Student: The target is the restriction alleviation protein, Lar family, from Enterobacterales, possibly just one domain of it: MNSLTYLEWMKHLPKDDGSYSSCECPACGKKGLSYQYFGFDNGDIGWKVIWCETCKSGVKISRTKILEGASRLIDFQEQERFFETKPELKLIV
The starting nanobody, numbered sequentially, is: QVQLQESGGGLVQAGGSLRLSCAVSGISVSIADNYWYRQAPGKQRELVAIIRDFGDIYYADSAKGRFTISRDNTKNTVYLQMDNLKPEDTAVYYCNARYLIKSYWGQGTQVTVSS

Backbone model:
Amino acid sequence: MNSLTYLEWMKHLPKDDGSYSSCECPACGKKGLSYQYFGFDNGDIGWKVIWCETCKSGVKISRTKILEGASRLIDFQEQERFFETKPELKLIV
Amino acid sequence: QVQLQESGGGLVQAGGSLRLSCAVSGISVSIADNYWYRQAPGKQRELVAIIRDFGDIYYADSAKGRFTISRDNTKNTVYLQMDNLKPEDTAVYYCNARYLIKSYWGQGTQVTVSS
Repeated sequence: MNSLTYLEWMKHLPKDDGSYSSCECPACGKKGLSYQYFGFDNGDIGWKVIWCETCKSGVKISRTKILEGASRLIDFQEQERFFETKPELKLIV
Repeated sequence: QVQLQESGGGLVQAGGSLRLSCAVSGISVSIADNYWYRQAPGKQRELVAIIRDFGDIYYADSAKGRFTISRDNTKNTVYLQMDNLKPEDTAVYYCNARYLIKSYWGQGTQVTVSS
């Protein structure tokens, strides 16, 4: 179970998205966090999720600037499909 | 249980106005992202408007300048004010609330705009 709080997640995350793959999961200790940005239009504000590929624990950041060049999902159905293919994610917010 | 119920649809002449309501129970509208979608016969469901939990508002191009999304936290209700309606706006309108990774849909309300 993902027993961490939002604040505990934030304390462990690097400020630079490029460092997630080398970051230790705060829930299980294994290296390797993934992330995905989600938008609403072509603007630079959206939301993201970050999760551990090993234990599937993760966190949602409900409002964030989307980094230039980052892959993002804007279409609502694509966003729902993303989560449908990952039913084991244990996200907190 | 989270439930959404749309109301306020109907038949209206072109150039007229309607206000749709989406009554929400089971979660607060203030913590969700709230959407309006519409679906005309034989077409895919398309986005109309979004009001975020933080209050940011987004409109589809077809809605800009004519439609206004809002919410009333006291009534736990999301609204879509539709002005200067056109026959192309004829569709079933659906509200959606998304919290975390789950979303919840209403049953829809029919809007028919006659020329």

Tutor: All structures and outcomes here are computed predictions, untested by experiment.

Student: What does Y35W+L100S do to the binder?

Tutor: It is predicted to be very damaging. In CDR1, W35 keeps the tyrosine's contact with target F76 and adds F40. In CDR3, leucine rests against target K60, L91 and V93, whereas the small serine only grazes L91 and V93. That lost packing may matter, but either mutation could be responsible. The starting design remains the template.

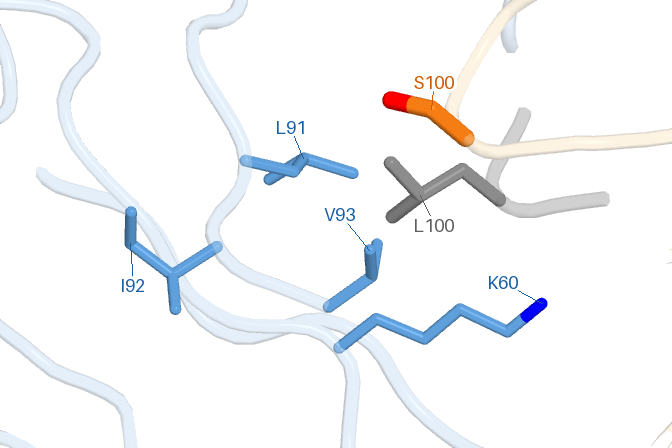
L100S beside target K60, L91 and V93, with the old side chain gray, the new one orange and the target blue. The close-ups each come from a single predicted structure, whose polar contacts are dashed; some don't hold up in repeat predictions, and the text doesn't count them.

Student: What about I50Y+R98L?

Tutor: It comes out far behind in the prediction. In the template, I50 in CDR2 lies against target F40, while R98 in CDR3 meets target F76 and hydrogen-bonds to Q79. Leucine cannot make that bond, and tyrosine needs more room, but the variant has no reliable placement to test either explanation.

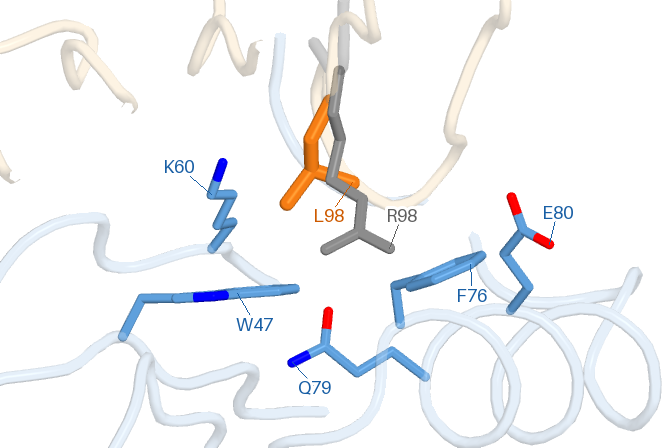
R98L with target F76, Q79 and E80.

Student: And N96K+L100E?

Tutor: This pair is predicted to be advantageous and becomes the template. N96 in CDR3 hardly reaches target F76, whereas the longer, positive lysine forms a salt bridge with E80 on the same helix. E100 keeps only the leucine's contact with target L91. Elsewhere, binder L47 and I50 settle against target F76, binder W105 leaves it, and binder D56 loses its salt bridge to target R63. This step alone cannot divide the credit.

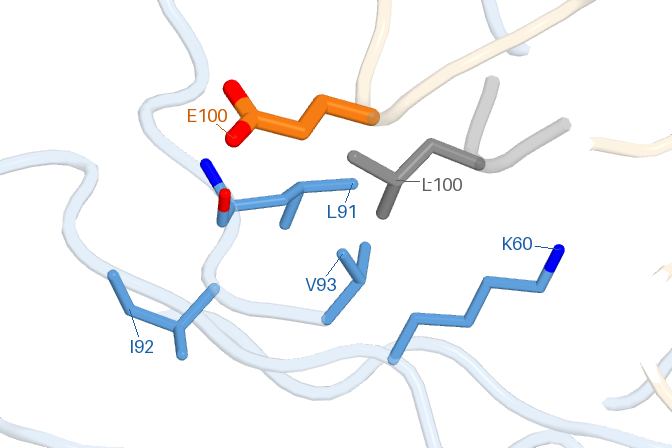
L100E with target K60, L91 and V93.

Student: How does D56G fare?

Tutor: It is much less likely to bind, by the model. D56 in CDR2 sits against target F40. Glycine removes that side chain and may loosen the loop, though no dependable pose emerges.

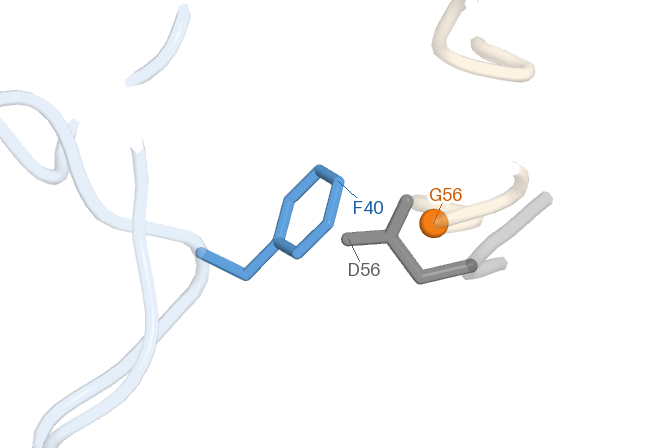
D56G beside target F40.

Student: What happens with K96M?

Tutor: It is predicted to bind far more weakly. Methionine is similar in length but uncharged, so the salt bridge to target E80 becomes a glancing contact. Binder E100 also leaves target L91. Binder D56 regains its bridge to target R63, which apparently cannot compensate.

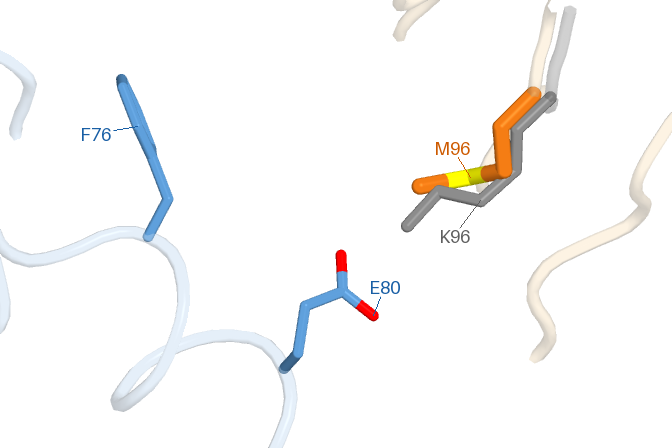
K96M with target F76 and E80.

Student: And F54T?

Tutor: That comes out behind in the prediction. F54 in CDR2 leans on target R63; threonine touches both R63 and S62. A broad ring may cover arginine better than a small polar side chain does.

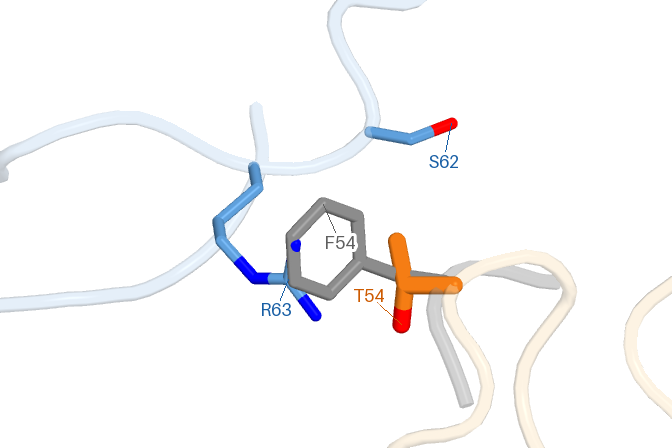
F54T with target S62 and R63.

Student: What does R52K+Y58L do?

Tutor: It is predicted to be severely damaging, with no trustworthy pose. In the template's CDR2, R52 packs against target F40 and W47 and hydrogen-bonds to the backbone of S62, despite the nearby positive K60. Binder Y58 also contacts target F40. Both replacements remove flat groups suited to aromatic neighbours, but their effects cannot be separated.

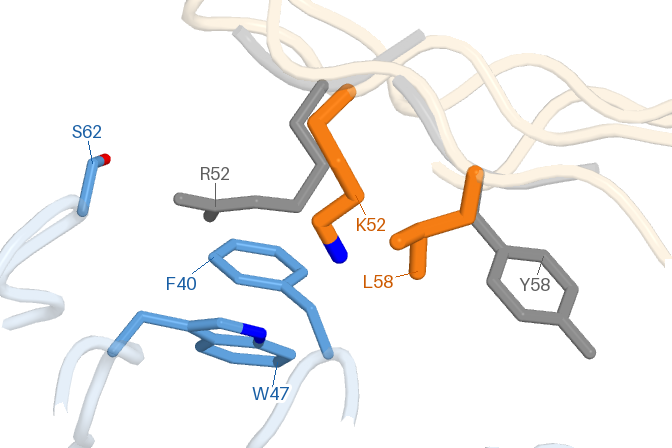
R52K+Y58L with target F40, W47 and S62.

Student: How about F54W?

Tutor: It is predicted to be tolerated, finishing about level. Tryptophan rests on target R63 as phenylalanine does, so the larger ring seems to fit without adding anything. The template keeps F54.

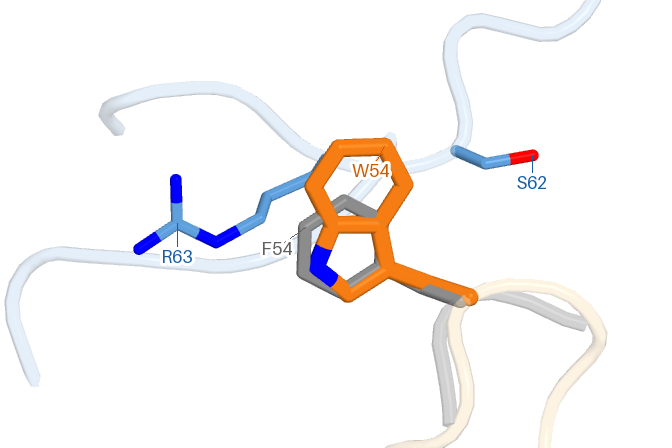
F54W with target S62 and R63.

Student: What if K96N restores the original residue?

Tutor: It is less likely to bind, by the model. The salt bridge to target E80 disappears and the pose shifts. Binder D33 loses its bridge to target K60, and binder L47 and I50 leave target F76, although other contacts form. Since E100 is still present, this isolates a benefit from the lysine.

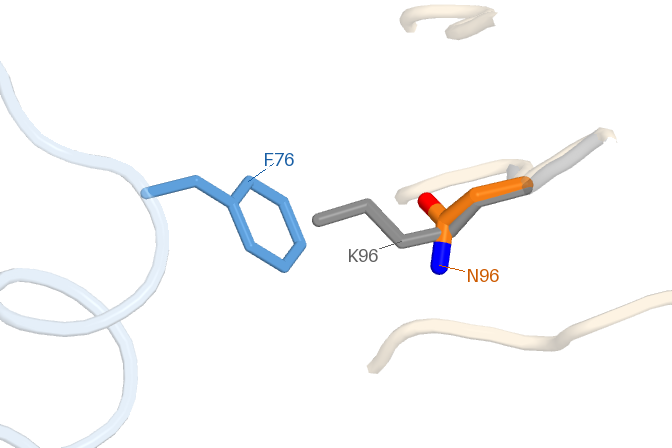
K96N near target F76, with the old binder laid onto the new pose.

Student: And R52Y+Y99R?

Tutor: The prediction puts it far behind, without a credible placement. Tyrosine replaces the arginine that bonds to target S62, while a charge replaces the CDR3 ring lying against hydrophobic target V93. Either could be costly.

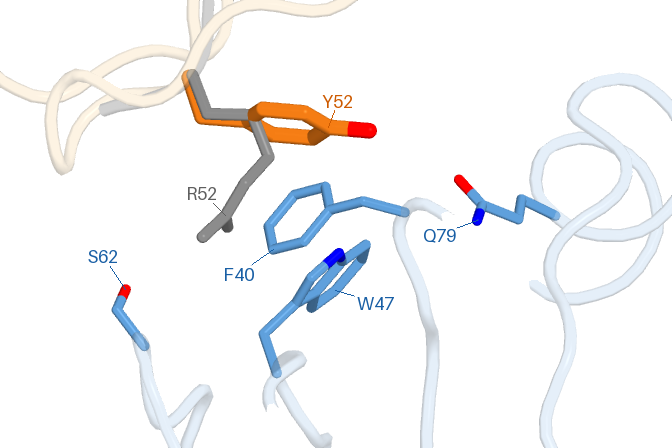
R52Y with target F40, W47 and S62.

Student: What about D56F?

Tutor: It is predicted to bind much more weakly. A ring beside target F40 sounds attractive, yet the model cannot place this variant with confidence. As glycine also falls behind, aspartate's particular size or polarity may suit the loop.

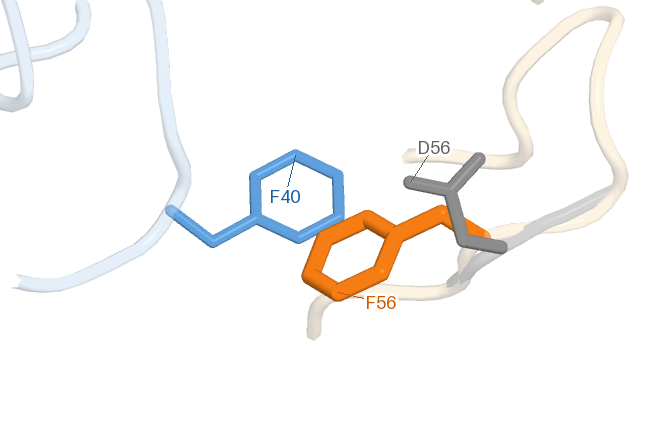
D56F near target F40, with the variant laid onto the template's pose.

Student: How does F54Y do?

Tutor: It is predicted to be strongly damaging. Tyrosine keeps the contact with target R63 and adds S62, so the contacts do not explain why an extra hydroxyl costs so much.

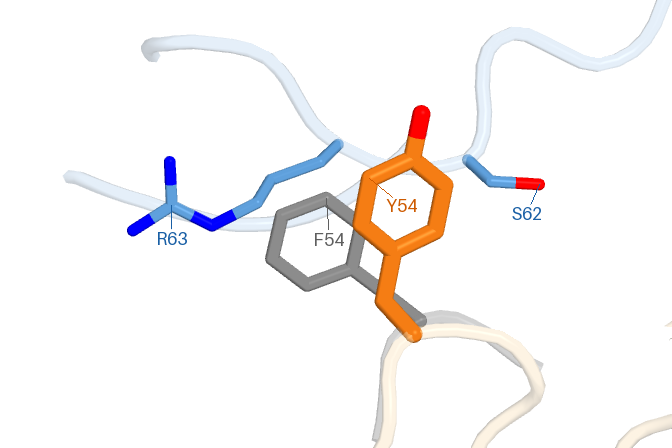
F54Y with target S62 and R63.

Student: And Y35H+F54W?

Tutor: That pair is far less likely to bind, by the model, and its pose is uncertain. In the template, Y35 only brushes target E80 and F54 meets target R63. F54W alone is tolerated, so suspicion falls on the histidine or the combination.

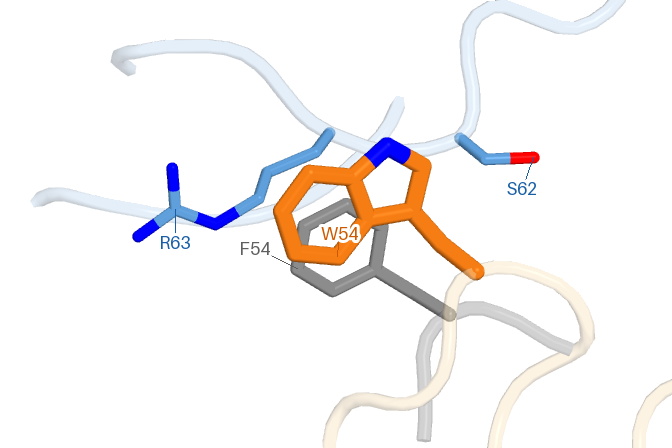
F54W with target S62 and R63.

Student: What does R52M do?

Tutor: It comes out well behind in the prediction. Methionine still packs against target F40 and W47 and removes the like charge near K60, but it loses the hydrogen bond to the S62 backbone. Binder I101 also loses target L89. Arginine's polar tip therefore seems worth more than the repulsion costs.

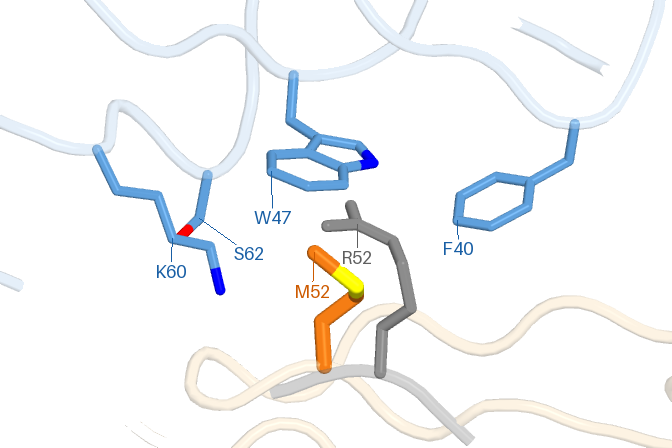
R52M with target F40, W47, K60 and S62.

Student: What about R52F+Y58A?

Tutor: It is predicted to bind far more weakly, and no convincing pose appears. Phenylalanine cannot donate arginine's hydrogen bond to target S62, and alanine removes a ring that meets target F40. Both losses may contribute.

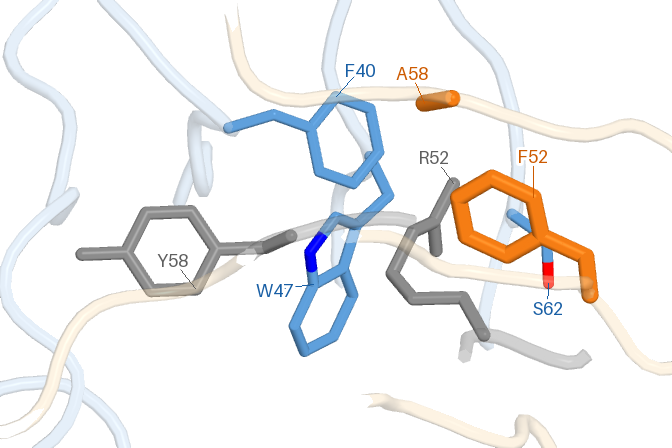
R52F+Y58A with target F40, W47 and S62.

Student: And Y99P?

Tutor: It is predicted to bind more tightly and joins the template. Proline gives up most of the tyrosine's contact with target V93, but neighbouring binder E100 gains a hydrogen bond to the backbone of target L91. Proline restricts the backbone, so it may hold CDR3 in a shape that permits this bond.

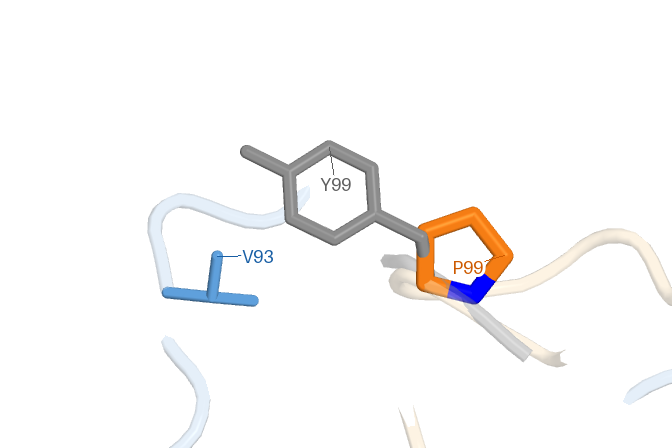
Y99P beside target V93.

Student: How does Y58R+S103T fare?

Tutor: It is predicted to be very damaging. In the template, Y58 contacts both target F40 and F76, while S103 in CDR3 scarcely reaches target E80. Trading that ring for a charge is the more obvious suspect, but neither mutation is isolated and the pose is unreliable.

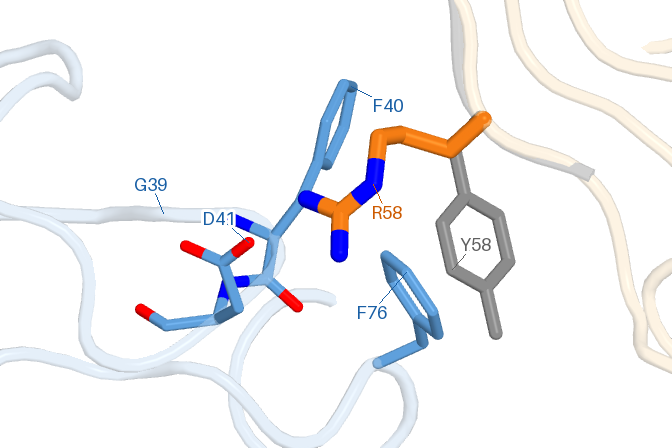
Y58R near target F40 and F76, with the variant laid onto the template's pose.

Student: What happens with K96E+R98L?

Tutor: It is much less likely to bind, by the model, which finds no secure placement. Binder K96 and R98 both form salt bridges with target E80 in the template, and R98 also lies against target F83. The mutations remove both positive charges and put a negative one near E80, plausibly repelling it.

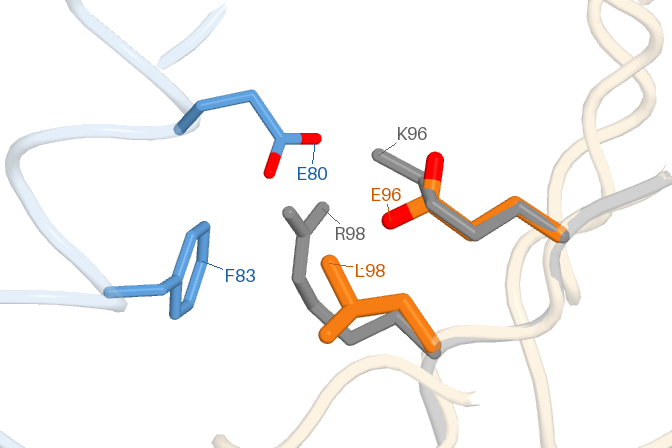
K96E+R98L near target E80 and F83, with the variant laid onto the template's pose.

Student: And D56F+Y58N?

Tutor: It falls far behind in the prediction, with no dependable pose. Both original residues touch target F40, and Y58 also meets target F76. D56F is already damaging alone on the earlier template, so the asparagine's share is unknown.

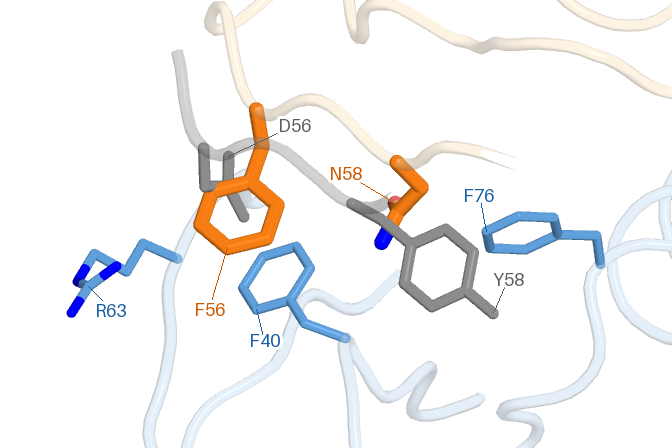
D56F+Y58N with target F40, R63 and F76.

Student: Which design is best overall?

Tutor: The one carrying N96K+Y99P+L100E. It comes out ahead of the start in the prediction, with a moderately confident interface.
Its sequence is: QVQLQESGGGLVQAGGSLRLSCAVSGISVSIADNYWYRQAPGKQRELVAIIRDFGDIYYADSAKGRFTISRDNTKNTVYLQMDNLKPEDTAVYYCKARPEIKSYWGQGTQVTVSS

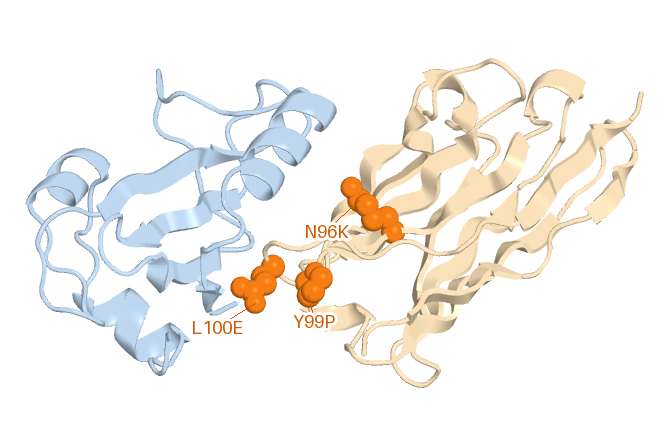
The final complex, with the target pale blue, the binder pale orange and side chains that differ from the start as orange spheres.

Student: What does this target want from a binder?

Tutor: The predictions favor positive charge facing target E80, supplied by binder K96 and R98. At target F40, W47 and S62, they favor binder R52, which combines packing with a backbone hydrogen bond. They also favor aspartate at binder 56, phenylalanine or tryptophan at 54 against target R63, and proline at 99, which lets E100 bond to the backbone of target L91.

Other modelled contacts are less directly tested. Binder L47, I50 and Y58 cover target F76, binder I101 fills the hydrophobic patch of target F83, P87, L89 and L91, and binder D33 and D53 pair with target K60.

The predictions argue against removing the charge at binder 96, replacing R52 or D56, and putting threonine or tyrosine at 54. Replacing Y58 also looks risky, though it is only ever changed alongside another residue.